The starting design is a 65-residue minibinder that lays two helices against a bacterial DUF2780 domain-containing protein.

Target sequence: MELIEMLTSQLGVTEEQAKGGSGLIFKMAKDKLQGEEFSQVADAVPDIEGMISSAPKAGVIGGLTSLLGGKAGHLAGLASGFKHLDLGGDMVGKFVPVILSFVQSKGGEGVKNILEKVMK

Starting binder sequence: SDSIEELRRMLRVSERERGRYIRELKRALAEGDPDLMKYIFRFIDIIIDYQERIVRLERRIKELQ

Structure prediction before any mutation:
């Protein structure tokens, strides 16, 4: 899959880490977007459901996501999941630009903007 | 050995530190500076570590009640 190759090539992560990290980000998008918005993202990403199913559990112990709220909560949930992949939380910031570039190349600026909204 | 009062003190300290880093994280996010993005995940990692400690302390205190 082209996205997985982009992530392994550009970030030096394993295929498992690329699938899991992308899956975490797409799972958050699925959870946060309206169904039609997520469908537009999914149209740009082959096997998005397979990647989501590969993701380790997202979320932070003891309801930290609710305590933080908003963007901080979303980022903390992702960082917690990345930790399960043996990736530092800083890798979330490196994954996001690669994923946005891929989505833009496949689905255009509108689809990129939809996904970018979740990351805000 | 740790008394329940010592555990409660450690819990209060951990909650205070978590709160401090949450405020720093939210301030950094509000500024939107790309150079600050690398510090955002450092703050998040610290907050997660304190959250894990808080959960462990709460569990321990409950066991001793």
């Amino acid at each position: 899959m082209e996205l997985i190759e982009m992530l392994t090539s550009q970030l030096g992560v394993t295929e498992e880490q690329a699938k899991g990290g992308s899956g975490l980000i797409f799972k958050m998008a699925k959870d946060k977007l309206q169904g039609e918005e997520f469908s537009q993202v999914a149209d740009a990403v082959p096997d998005i459901e397979g990647m989501i199913s590969s993701a380790p559990k997202a979320g932070v112990i003891g309801g930290l996501t609710s305590l933080l709220g908003g963007k901080a909560g979303h980022l903390a949930g992702l960082a917690s999941g990345f930790k399960h992949l043996d990736l530092g939380g800083d890798m979330v910031g490196k994954f996001v630009p690669v994923i946005l570039s891929f989505v833009q190349s496949k689905g255009g600026e509108g689809v990129k903007n939809i996904l970018e909204k979740v990351m805000k | 050995s740790d008394s329940i009062e010592e555990l409660r003190r450690m819990l209060r300290v951990s909650e205070r530190e978590r709160g401090r880093y949450i405020r720093e994280l939210k301030r950094a996010l509000a500024e939107g500076d790309p150079d600050l993005m690398k510090y955002i995940f450092r703050f998040i990692d610290i907050i997660i570590d304190y959250q894990e400690r808080i959960v462990r302390l709460e569990r321990r205190i409950k066991e001793l009640q």

Binder helix 1 sits over target L67, L68, K71 and A72. Helix 2 spans a longer, mostly nonpolar surface, from target V92 past L75 and A79 to the loop at I61, and forms salt bridges with target K83. Every structure and effect on binding described here is predicted by computation rather than measured. Each mutant is made from and compared with the current lead, initially the starting design.

## Mutant 1: D45F

Binder D45, on helix 2, only grazes target A79 and G89. Replacing it with phenylalanine is expected to help, and this mutant becomes the current lead. The ring rests against target A79, K83, G88 and G89; binder F41 gains target L78, while binder L25 loses target A72. The aromatic side chain probably covers surface that a short, charged one leaves open.

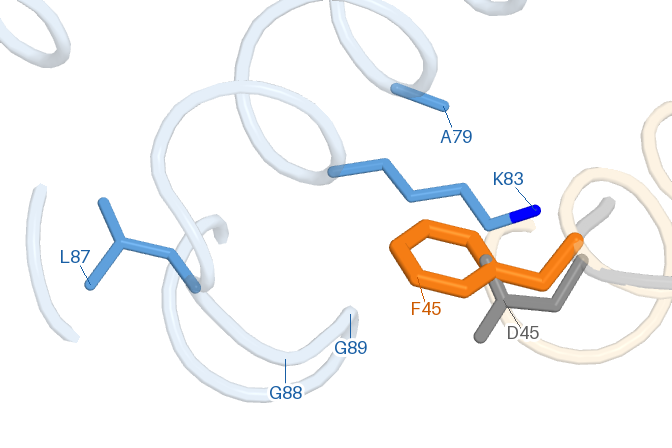
D45F, with the old side chain in gray, the new one in orange, and target A79, K83, L87, G88 and G89 in blue. Each close-up shows one of several predicted models, with close polar atoms joined by dashes; some don't hold up in repeat predictions, and the text doesn't count them.

## Mutant 2: F41E

Glutamate replaces binder F41, a helix 2 residue lying against target L75, L78, A79, G89 and V92. The mutation is expected to hurt and is dropped. E41 contacts only target D90, and binder L36 and I40 pick up contacts as binder I44 loses target A79. A carboxylate is likely a poor substitute for a ring on this hydrophobic patch.

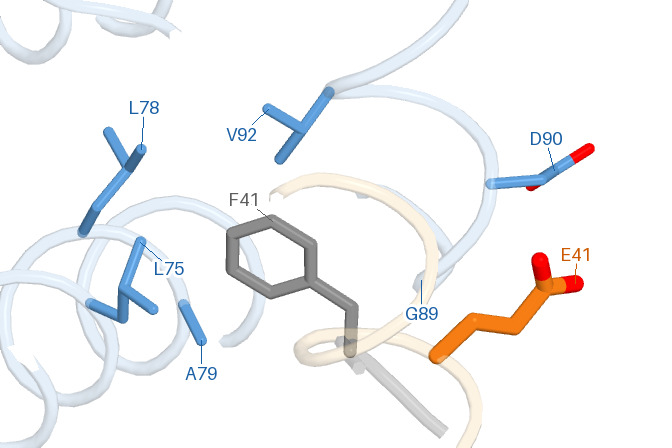
F41E beside target L75, L78, A79, G89, D90 and V92.

## Mutant 3: A28V

Binder A28, on helix 1, has no consistent contact with the target and is changed to valine. No appreciable effect is expected, so the current lead stands. Valine makes no steady contact either, suggesting that its extra bulk lies outside the interface.

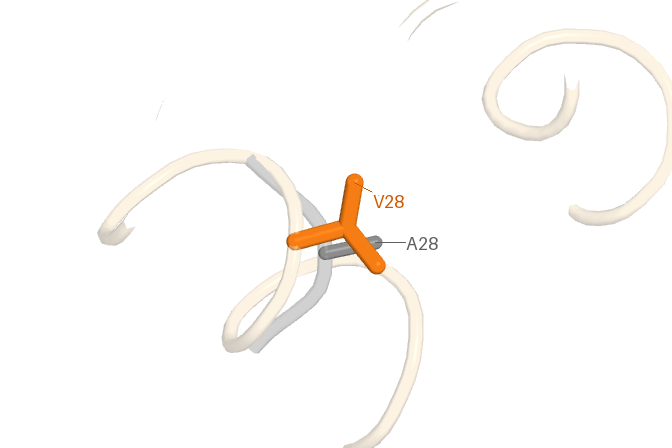
A28V, with no target residue near enough to be drawn.

## Mutant 4: K26M

Methionine takes the place of binder K26, which brushes target L68 from helix 1. This is expected neither to help nor to hurt, and lysine stays. M26 settles against target L68 and A72, but the added nonpolar contact brings no evident benefit.

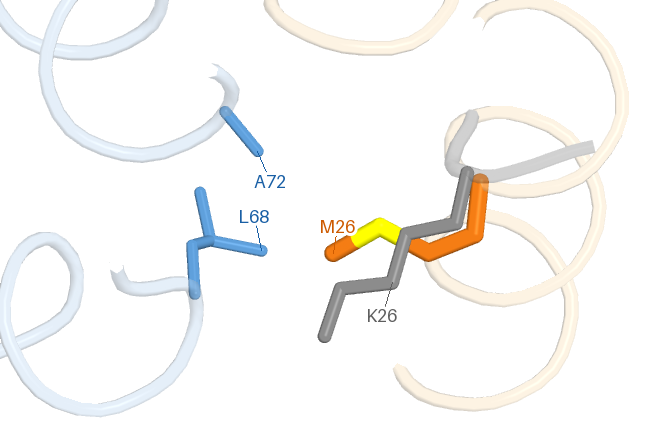
K26M with target L68 and A72.

## Mutant 5: R18L

On helix 1, binder R18 leans against target L67. Leucine here is expected to hurt and is not kept. L18 only skims target L64, although binder K26 gains a hydrogen bond to the backbone of target L67. Leucine probably lacks the reach that brings arginine's long side chain alongside that target residue.

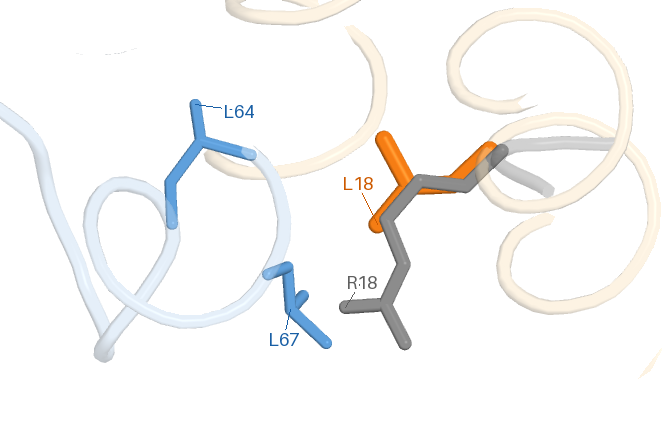
R18L near target L64 and L67.

## Mutant 6: Q51Y

Binder Q51, on helix 2, hydrogen-bonds to the backbone of target I61 and G62 and contacts I61 and L64. Tyrosine in its place is expected to hurt badly, so glutamine remains. Y51 touches target I61, G63 and L64 without either hydrogen bond, and binder R18 and I22 lose target L67. The larger ring apparently cannot reproduce the amide's fit to the loop backbone.

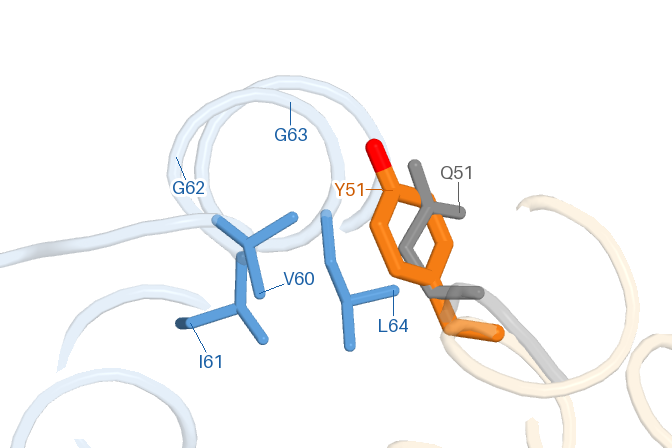
Q51Y alongside target V60, I61, G62, G63 and L64.

## Mutant 7: M37R

This mutation puts arginine at binder M37, a helix 2 residue in marginal contact with target M119. Binding is expected to stay about the same, and the current lead is retained. R37 just reaches target K120; so peripheral a contact may explain why the added charge matters little.

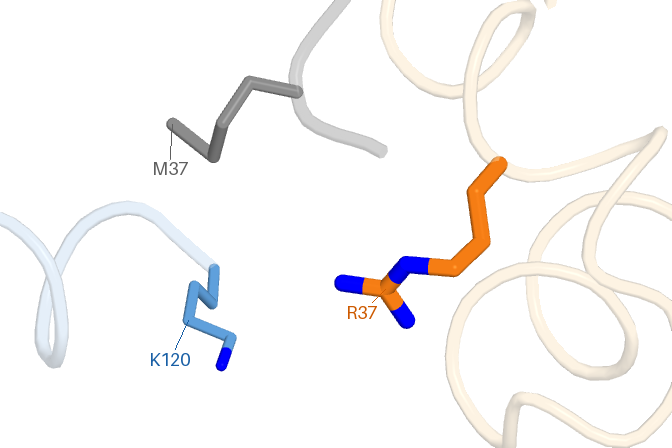
M37R near target K120, with the old binder overlaid on the new pose.

## Mutant 8: S14A

Binder S14, on helix 1 and without a stable target contact, becomes alanine. The expected effect is negligible, and serine is kept. Alanine also stays clear of the target, so the hydroxyl seems to contribute little to the interface.

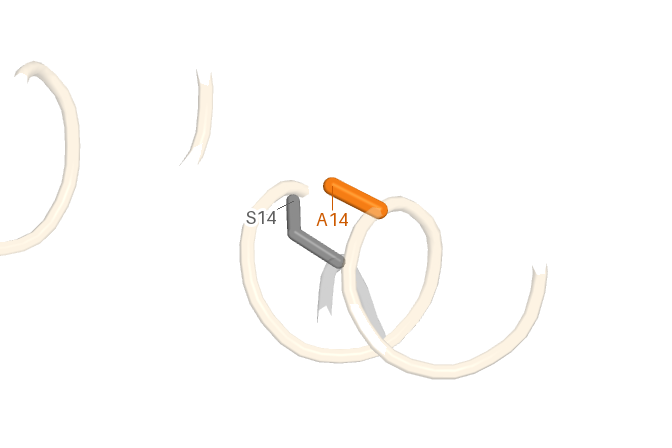
S14A, with no target residue close enough to show.

## Mutant 9: I44L

Binder I44 meets target L75, A76 and A79 from helix 2. Exchanging it for leucine is expected to help, and the current lead now carries D45F and I44L. L44 touches the same residues, so the contacts alone do not explain the gain. Branching farther from the backbone may improve the fit, and leucine generally favors a helix more than isoleucine does.

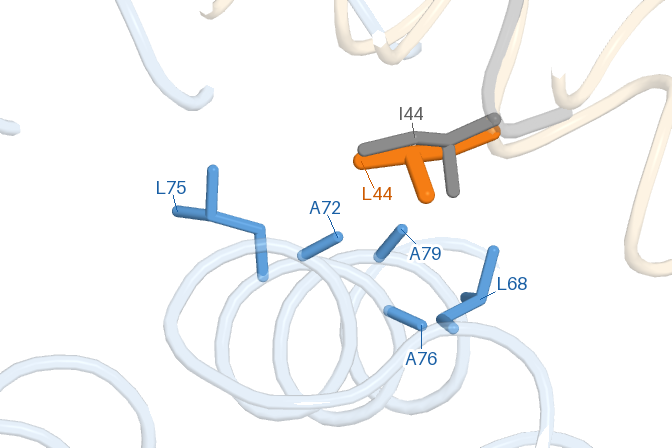
I44L among target L68, A72, L75, A76 and A79.

## Mutant 10: I47F

Phenylalanine replaces binder I47, which rests on target L64 from helix 2. The mutation is expected to hurt severely and is discarded. F47 reaches target L68 as well as L64, but binder Q51 loses its backbone hydrogen bonds and binder E52 loses target I61. The ring may wedge the helix away from the target loop.

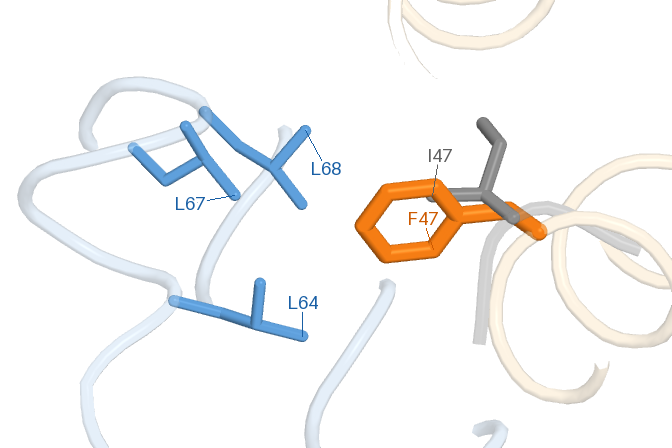
I47F with target L64, L67 and L68.

## Mutant 11: I22W

On helix 1, binder I22 lies against target L67 and L68. Introducing tryptophan is expected to hurt greatly, leaving the current lead unchanged. W22 contacts target L68 and A72, and binder E52 gains target V60, but binder Q51 loses its hold on target I61 and G62. Extra bulk on one helix seems to disturb the seating of the other.

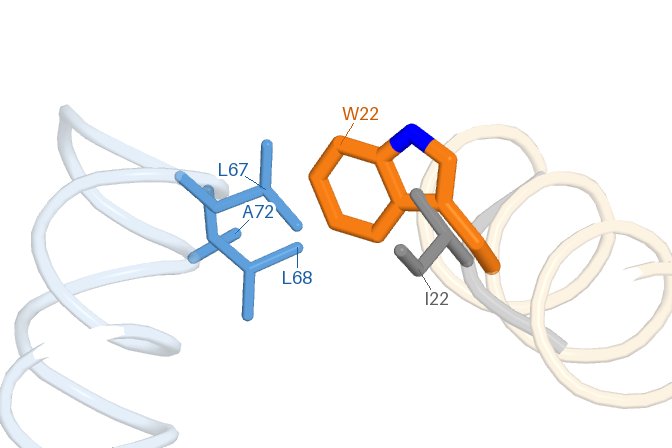
I22W beside target L67, L68 and A72.

## Mutant 12: I48K

Binder I48, on helix 2, contacts target A79, S80 and K83 and is mutated to lysine. This is expected to hurt substantially and is not carried forward. The binder can no longer be placed reliably, so no new contacts can be assigned. Burying a positive charge near target K83 is a plausible cause.

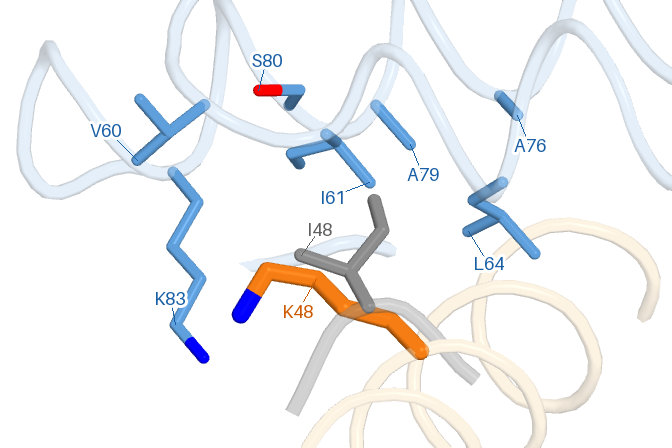
I48K with target V60, I61, L64, A76, A79, S80 and K83.

## Mutant 13: L25W and F41G

Tryptophan replaces binder L25, which grazes target L68 and A72 from helix 1, and glycine replaces binder F41, which covers target L75, L78, A79 and V92. Together they are expected to hurt badly, and neither is kept. W25 engages target L68, A72 and L75, whereas G41 scarcely reaches target G89. Binder I48 loses target K83, and binder Q51 its hydrogen bond to target I61. Removing the F41 ring is a likely cost, though the two effects cannot be separated.

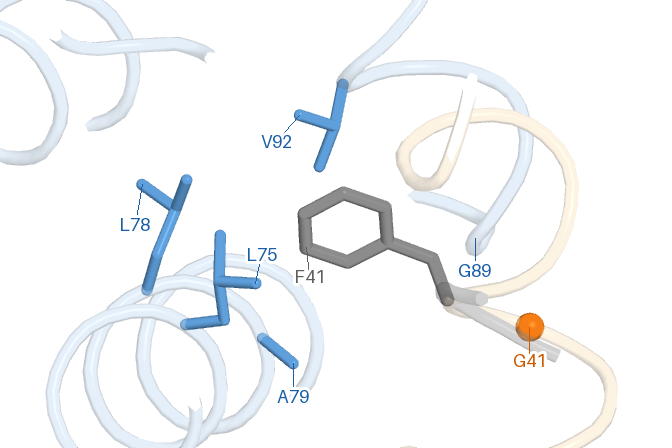
F41G with target L75, L78, A79, G89 and V92.

## Mutant 14: I48L

Leucine is substituted for binder I48, which sits against target A79, S80 and K83. Little change in binding is expected, and isoleucine stays. L48 preserves these contacts. Taken with I48K, this suggests that the site needs a nonpolar side chain but tolerates either branching pattern.

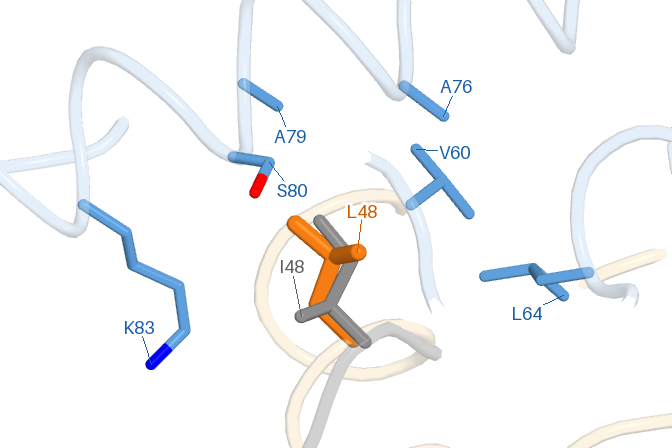
I48L among target V60, L64, A76, A79, S80 and K83.

## Mutant 15: L44T

Binder L44, in contact with target L75, A76 and A79, becomes threonine. The substitution is expected to hurt greatly, so leucine remains. T44 retains target A76 and A79 but loses L75. Smaller and more polar than leucine or isoleucine, it probably underfills the site and places a hydroxyl in nonpolar surroundings.

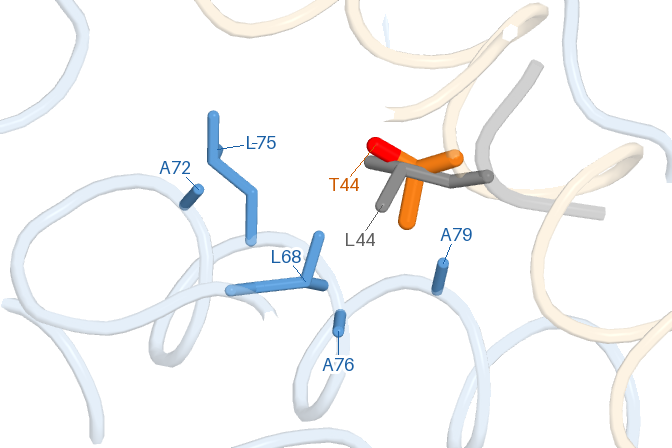
L44T with target L68, A72, L75, A76 and A79.

## Mutant 16: R18M

Methionine replaces binder R18, which lies along target L67. The mutation is expected to hurt and is set aside. M18 keeps only a glancing contact with target L67; binder I48 gains target I61, while binder Q51 loses that contact and its loop hydrogen bonds. With leucine also falling short, arginine's length or charge seems to matter more than hydrophobicity.

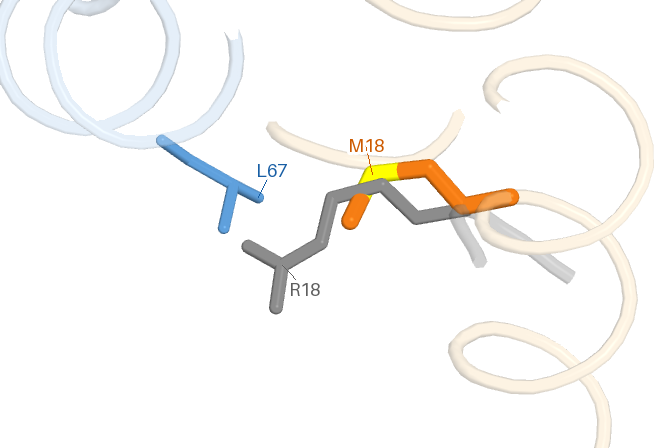
R18M next to target L67.

## Mutant 17: L25R

Binder L25 makes only light contact with target L68 and A72. Arginine at this position is expected to hurt severely, and the current lead stands. R25 brushes target L75, and binder L36 and M37 gain contacts, but binder I22, L29 and F41 lose target L68, A72 and A79, respectively. A long, charged side chain beside this hydrophobic surface probably shifts the whole binder.

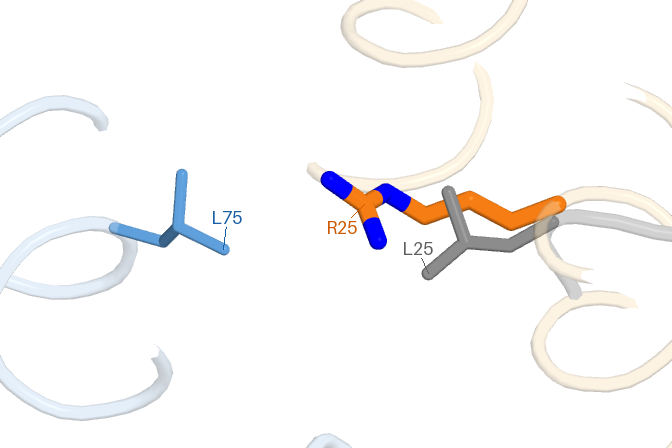
L25R near target L75, with the old binder superimposed on the new pose.

## Mutant 18: K26R and D35S

Binder K26, lightly touching target L67 and L68, becomes arginine, while binder D35, on helix 2 with no persistent target contact, becomes serine. The pair is expected to help and joins the current lead. R26 hydrogen-bonds to the backbone of target L67 and L68, S35 has no steady contact, and binder M37 gains target V92 and G93. Arginine's multiple hydrogen-bond donors may suit this backbone, but serine could act indirectly, so neither mutation can be credited alone.

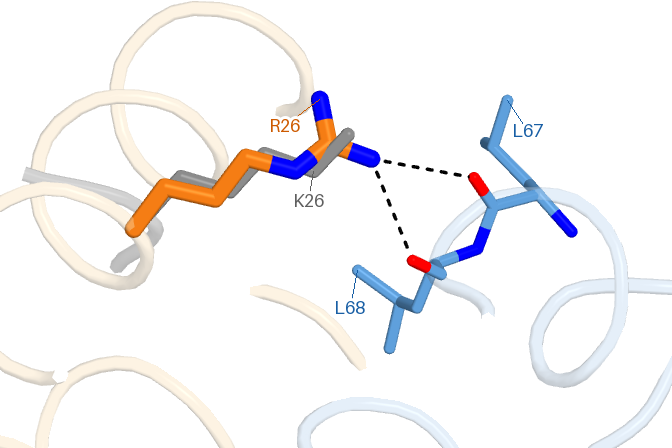
K26R with target L67 and L68.

## The final design

The best design overall carries K26R, D35S, I44L and D45F, which together are expected to help greatly relative to the start. Its interface is predicted with confidence.

Final binder sequence: SDSIEELRRMLRVSERERGRYIRELRRALAEGDPSLMKYIFRFLFIIIDYQERIVRLERRIKELQ

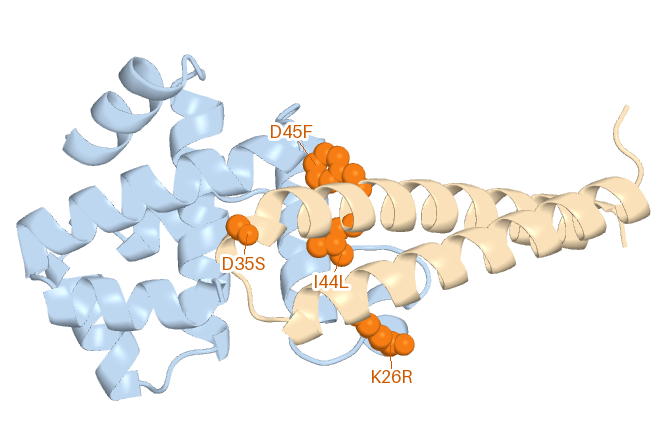
The final complex, with the target in pale blue, the binder in pale orange, and side chains that differ from the start as orange spheres.

## What the target wants

The predictions favor a hydrophobic face on binder helix 2: phenylalanines at 41 and 45, leucine at 44, and isoleucine or leucine at 48, covering the target surface around L75, A79 and G89. Polar contacts flank this face. Binder Q51 supplies an amide for the backbone of target I61 and G62, and binder D49, not varied here, pairs with target K83.

On binder helix 1, the predictions favor arginine at 18 and moderately sized aliphatic residues at 22 and 25. Arginine at 26 is also favored, though tested only with serine at 35. Binder positions 14, 28 and 37 tolerate the substitutions tried.

The binder changes to avoid, by these predictions, are charged side chains at 25, 41 or 48, a small polar one at 44, and aromatic bulk at 22, 47 or 51. Each of those bulky mutants gains a local contact while losing the hydrogen bonds to the target loop.